# Substitutions in a minibinder against a pyridoxamine 5'-phosphate oxidase N-terminal domain-containing protein

The target was a pyridoxamine 5'-phosphate oxidase N-terminal domain-containing protein from Alphaproteobacteria.

Target sequence: MSDTDPYQISTIEELRAHYDAPSPLILRSKLDFLHDHMLRYMRLAPIVCIASETEAGLDASPRGGEPGFVKPLDRKTLAFADWPGNNKMETFSNVIENGRIGMLFMAPRLDVFLRINGPAIVTRDPAVLERLVEQGKTPKAAVKVTVREAYFHCGKAFRRSGLWKPEGWADTSDFPSVGKVLSDMAKITELSVEQLDAFYNHGLEHELY

Starting binder sequence: SKGKKLIKFLKENGMERIIIYFYFFKFNGGSLDVEKLQKMILDDVDLDLFTEEDLKSFYEIVMDNPKIKEKYKKYLQ

Here is the predicted structure of the unmutated complex.
């Protein structure tokens, strides 16, 4: 146990020695309900990162849909669906076992995050599921979240990364396809990279809902 | 169905790993988890979970491989 990083900061006292006053965090007002501005933001958000607990620690997974796919049920609760391809069985199992979820919302063109954390359940309540219909399909189950804390988080990460400015994005033309990545990592010889990509693209084109 | 007949052919001719690649992408949620794929290759997987749409797409994609297509045509004769 003495084989630690000698540069590790192990206490809050040590941390304060390197940093002066706390930075102003004007968007850190935490509420235990969904303000009108948060409801408006949710209607614009097509993507959310979901944090949940596993036996190994923390997990993070993406969720995406039409803008507003995460539905407020009232000012204290929200829900989202279990669409194919979301690794939903792992997230649902984590929610059932640990009862907590963290959510990080993003909306293109907006230099601000919305964060919502709270207890959660997996439910088949028909009244919840009917609110979550997308592309004419009703989900089989949903995660229902009780808002324990909700707040806006400053968008410096979007500004530093230039995420909403496509003209500055890195050239990705030499990045391998998903089929190439898996073929190399699993040493697949029975199918071409193109065929493996076709398996992957079948899901992207036909299994979103 | 054509897809189920192709699956039987692949199993009988030592090409069952091809079925597992499709299963992996179908059911692994888009994760590129090589360790999980390798474990699935060692285990029996439940292929009854494929829909008719899956079987159609599986057939079309696999039959685009000239070596497999040629072997399958001989198997059907």

All structures and changes in binding were computed, and none was measured in the laboratory.

## Trial 1: Y21->V and F58->I

With Y21->V and F58->I, the binder was predicted to bind far worse than the starting design. Y21, in its second helix, had packed against target I188, E190, L196 and F199 and hydrogen-bonded to E190, while F58, in its fourth, also met F199. The variant had no reliable pose, perhaps because the smaller side chains lost both that reach and the hydroxyl.

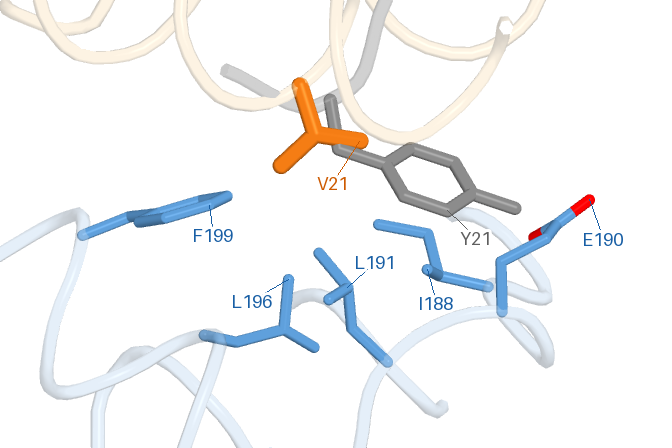
Y21->V beside target I188, E190, L196 and F199, with the old side chain gray, the new one orange and target residues blue. The close-ups each come from a single predicted structure, whose polar contacts are dashed; only those that persist from model to model count as bonds in the text.

## Trial 2: R17->M and N28->G

Predicted binding was much weaker after R17->M and N28->G, and the binder's position became uncertain. R17 had formed a salt bridge with target E190, which neutral methionine cannot do. N28 had no steady target contact, but glycine there could have loosened the second helix.

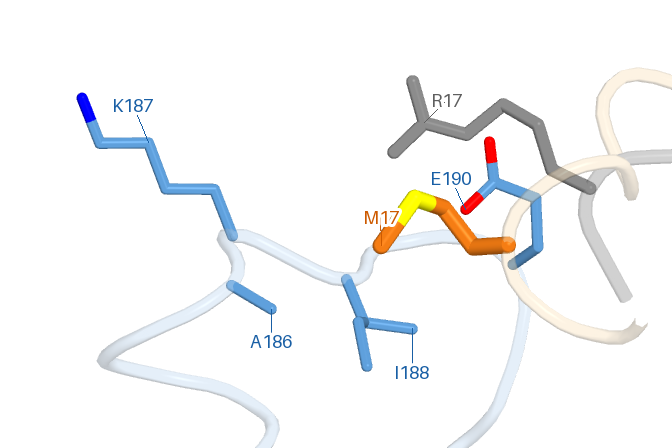
R17->M near target I188 and E190.

## Trial 3: I61->L and N65->L

The pair I61->L and N65->L scored far below the running best, with no dependable placement. Binder I61 had packed against target Q195, A198 and F199, with a backbone hydrogen bond to Q195, and loop residue N65 had also hydrogen-bonded to Q195. Leucine lacks asparagine's polar amide and branches differently from isoleucine, so either substitution could have disturbed this patch.

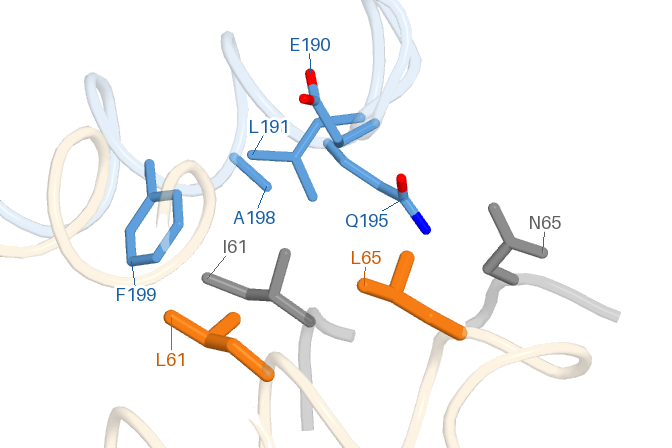
I61->L and N65->L near target Q195, A198 and F199.

## Trial 4: F22->M and G29->Q

Combining F22->M with G29->Q greatly weakened predicted binding and left the pose unresolved. The ring of binder F22 had rested against target F199 and H202, where a flexible methionine may have fitted less well. G29 had only grazed target G85 and N87, and glutamine may have crowded the end of the second helix.

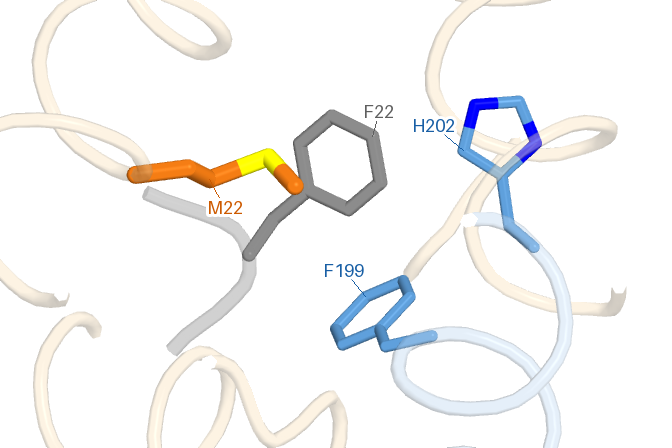
F22->M beside target F199 and H202, with the variant overlaid on the earlier pose.

## Trial 5: L32->F and V34->F

The variant carrying L32->F and V34->F was predicted to bind worse. Binder L32, in a loop, had contacted target V181 and L182, and V34, in the third helix, had contacted M185 and A186. Both substitutions added bulk against a nonpolar surface, but without a trustworthy pose neither could be singled out.

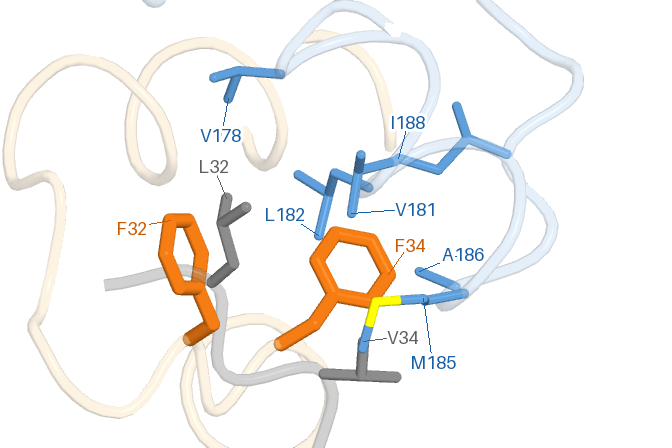
L32->F and V34->F near target V181, L182, M185 and A186, overlaid on the earlier pose.

## Trial 6: V34->P and S57->D

V34->P with S57->D scored well below the running best and yielded no firm pose. Proline may have altered the backbone where valine had met target M185 and A186. In the fourth helix, aspartate replaced a small, neutral serine that had hydrogen-bonded to target H202, possibly upsetting that bond.

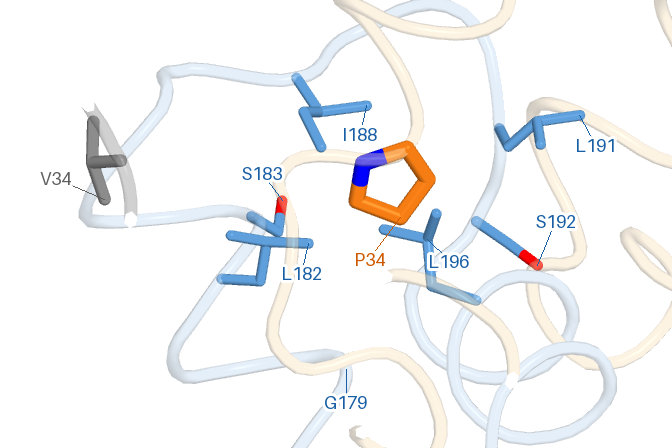
V34->P with target L182, S183 and I188, overlaid on the earlier pose.

## Trial 7: S57->K and F58->W

A large fall in predicted binding followed S57->K and F58->W. These neighboring binder residues had contacted target H202 and F199, respectively. The longer lysine and broader tryptophan may not have fitted there, although the model could not place the variant well enough to show this.

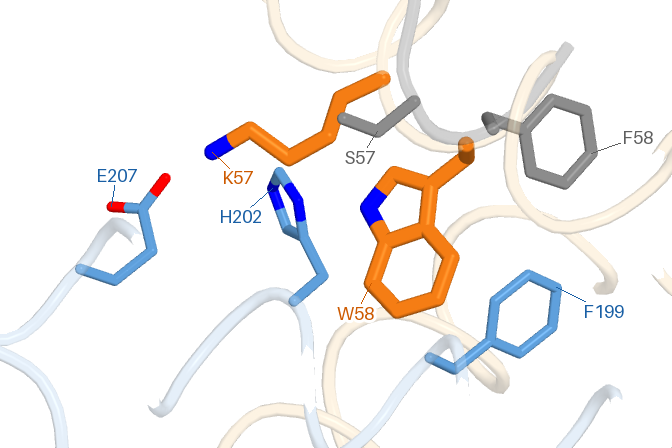
S57->K and F58->W near target F199, H202 and E207, overlaid on the earlier pose.

## Trial 8: F25->L and N28->S

With F25->L and N28->S, predicted binding was far weaker and the pose ill defined. Binder F25 had spanned target V178, L182, F199 and Y200, whereas N28 had no lasting contact. Leucine plausibly filled too little of this hydrophobic site, though its effect was not isolated.

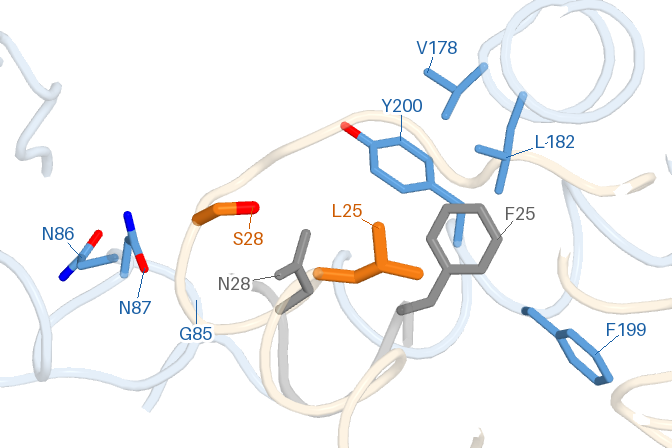
F25->L and N28->S with target V178, L182, F199 and Y200, overlaid on the earlier pose.

## Trial 9: Y21->K and S57->T

The binder bearing Y21->K and S57->T was predicted to bind much worse and found no settled position. Lysine could in principle pair with target E190, but it lacked the ring that had covered I188, L196 and F199. Threonine retained a hydroxyl for target H202, while adding a branch that helices tolerate less well.

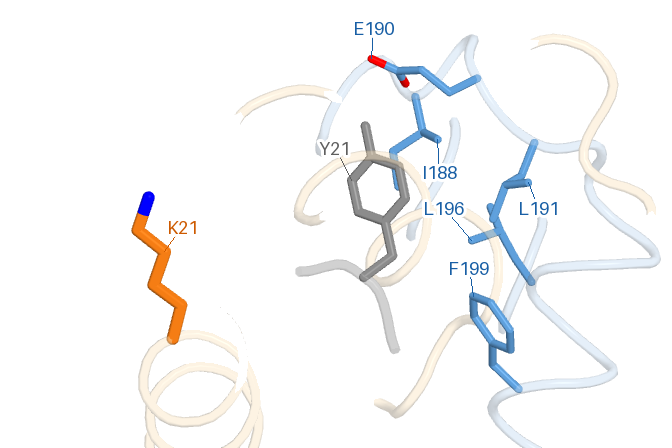
Y21->K beside target I188, E190, L196 and F199, overlaid on the earlier pose.

## Trial 10: F58->V and D64->H

F58->V and D64->H together scored far below the running best, leaving the arrangement of the complex in doubt. Valine was probably too short to replace phenylalanine against target F199. Binder D64 had only brushed target Q195, so its contacts said little about the histidine.

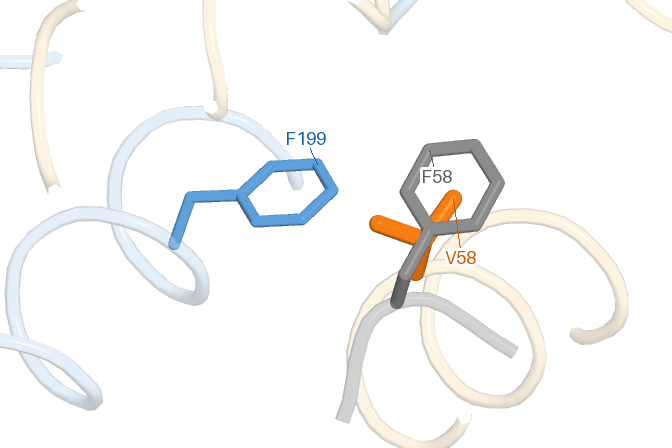
F58->V beside target F199.

## Trial 11: V34->Y and F58->L

Predicted binding was weaker with V34->Y and F58->L, and no credible pose emerged. Tyrosine put a large ring where valine had met target M185 and A186, and leucine removed a ring from target F199. Every replacement of F58 had accompanied a loss, suggesting a preference for phenylalanine, but none had been tested alone.

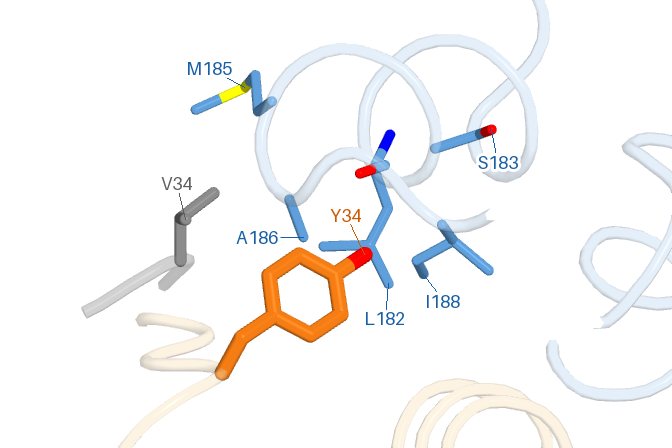
V34->Y near target M185 and A186, overlaid on the earlier pose.

## Trial 12: R17->Y and D54->N

The substitutions R17->Y and D54->N gave much weaker predicted binding, without a reliable pose. Asparagine removed the binder's negative charge near target E207, which might have eased repulsion. Any benefit was apparently outweighed, perhaps because tyrosine gave up the salt bridge with target E190.

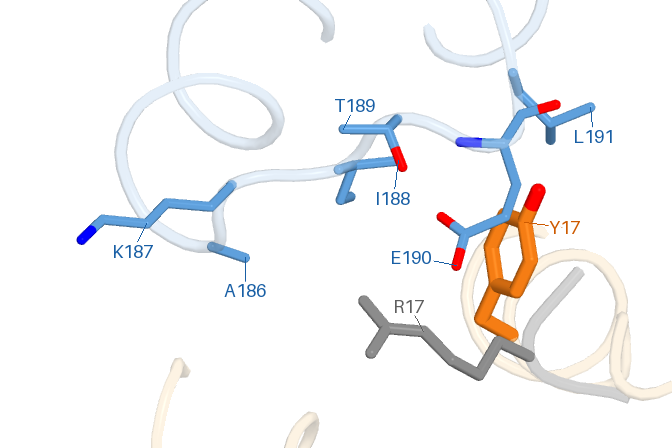
R17->Y near target I188, E190 and L191.

## Trial 13: L32->F and K56->E

With L32->F and K56->E, the binder was predicted to bind far better and became the running best. Leucine had contacted target V181 and L182, whereas F32 packed against V178 and Y200, suggesting that the ring reached further across the hydrophobic surface. Binder position 56 made no steady target contact before or after, but its charge reversal could have acted indirectly. The loss in trial 5 might therefore have reflected V34->F or the absence of E56.

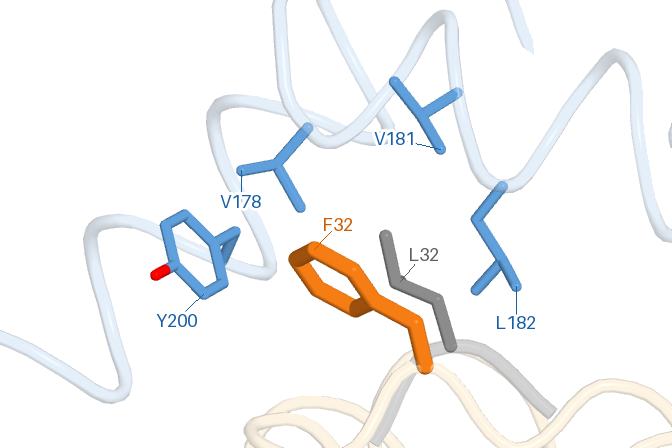
L32->F among target V178, V181, L182 and Y200.

## Trial 14: F24->Y and S57->E

Adding F24->Y and S57->E to the new running best made predicted binding far weaker. Binder Y24 lost the packing that phenylalanine had made with target L182. E57 still touched target H202, but without serine's hydrogen bond. Either loss could have mattered.

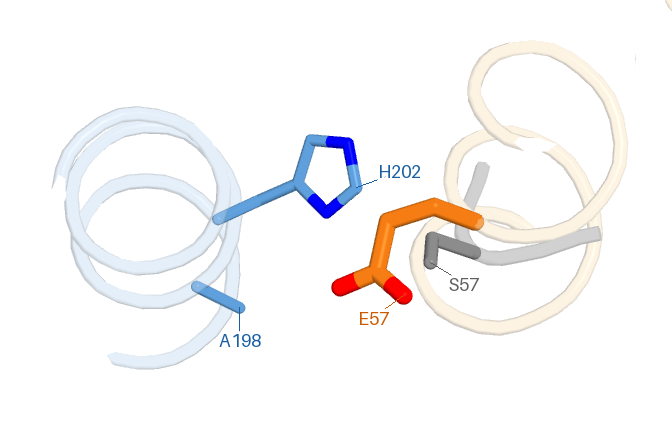
S57->E beside target A198 and H202.

## Trial 15: Y21->R and E53->S

Y21->R paired with E53->S scored far below the running best and could not be placed with confidence. Like valine and lysine, arginine probably failed to reproduce tyrosine's combination of ring packing and hydrogen bonding around target E190 and F199. Serine also shortened a binder side chain that had rested on target H206.

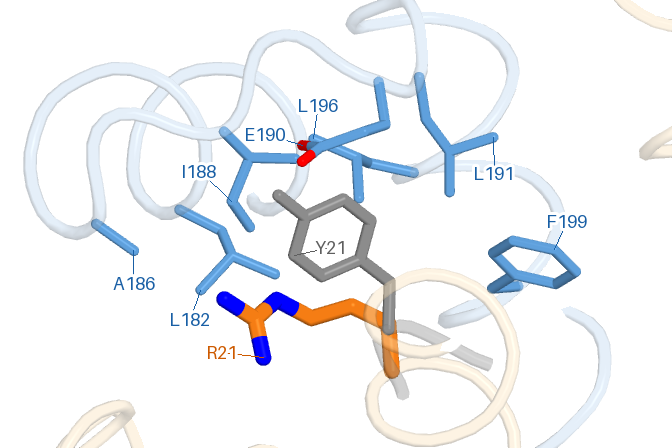
Y21->R near target I188, E190, L196 and F199.

## Trial 16: F32->Y and E53->K

After F32->Y and E53->K, the binder was predicted to bind much worse. Y32 lost the contacts with target V178 and Y200 and merely skimmed M185, perhaps because its hydroxyl suited the original site poorly. K53 still packed against target H206, so the contacts did not reveal what reversing its charge had done.

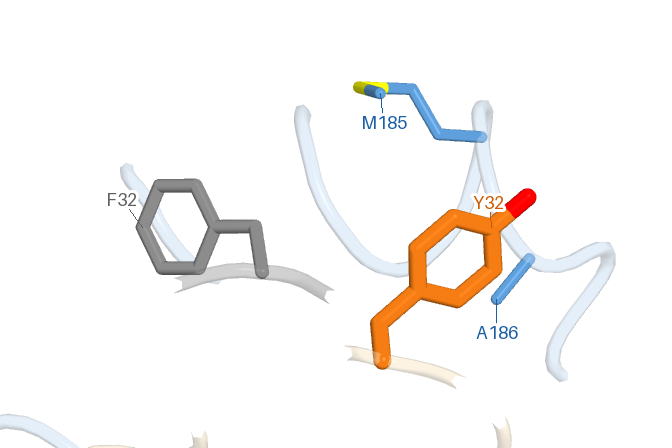
F32->Y near target M185 and A186, with the old binder overlaid on the new pose.

## Trial 17: R17->Y and F32->M

Predicted binding dropped sharply with R17->Y and F32->M, and the pose was indeterminate. The binder gave up both its salt bridge to target E190 and its ring against V178 and Y200. Methionine, though nonpolar, may have been too flexible to stand in for that ring.

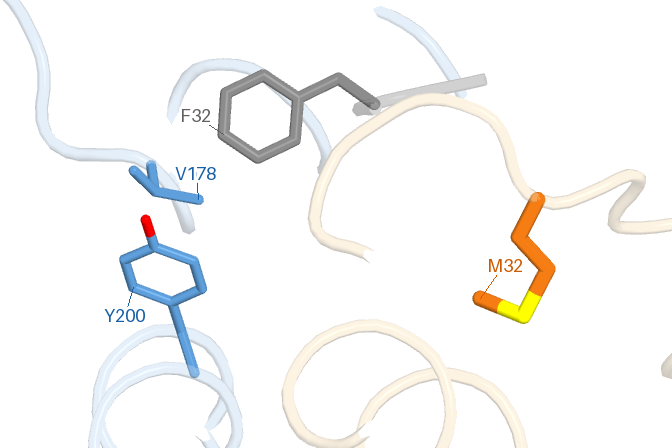
F32->M beside target V178 and Y200, overlaid on the earlier pose.

## Trial 18: K26->I and Q38->N

The combination of K26->I and Q38->N scored above the running best and replaced it. Binder K26 had formed a salt bridge with target E207, whereas I26 packed against H202, G203 and E207. Binder F27 and D54 also gained packing against E207, so broader contact may have outweighed the lost charge pair. In the third helix, Q38 had grazed target M185 and A186 and N38 grazed only A186, leaving its contribution unclear.

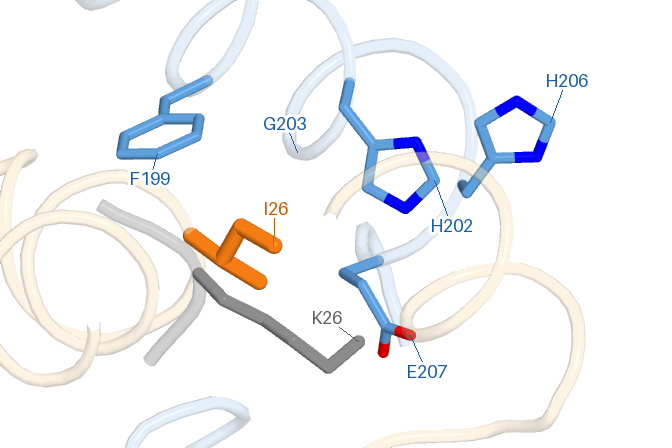
K26->I beside target H202, G203 and E207.

## The resulting design and the target's preferences

The best design carried K26->I, L32->F, Q38->N and K56->E. It was predicted to bind far better than the starting design, with a confidently modelled interface.

Final binder sequence: SKGKKLIKFLKENGMERIIIYFYFFIFNGGSFDVEKLNKMILDDVDLDLFTEEDLESFYEIVMDNPKIKEKYKKYLQ

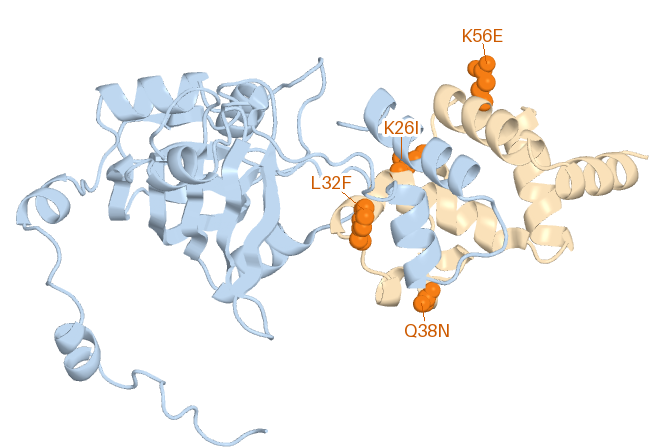
The whole final complex, with the target pale blue, the binder pale orange and side chains that differ from the start as orange spheres.

Because every trial paired two substitutions, preferences at single positions remained inferences. The predictions favored a hydrophobic core around target F199, built from binder Y21, F22, F25, F58, I61 and V62, with the aromatic rings retained. Phenylalanine was favored at binder position 32, where it finally lay against target V178 and L182, along with a compact valine at 34 against M185 and A186. At 26, nonpolar isoleucine was favored against target H202, G203 and E207.

Around this core, the favored design hydrogen-bonded to the target through Y21 to E190, E53 to H206, D54 and S57 to H202, and the I61 backbone to Q195. Arginine at binder position 17 appeared worth retaining, since each replacement accompanied a large loss, although its salt bridge was not among the final contacts. The predictions disfavored variants that removed the core rings, put tyrosine at 24 or 32, placed a ring or proline at 34, or replaced the small serine at 57.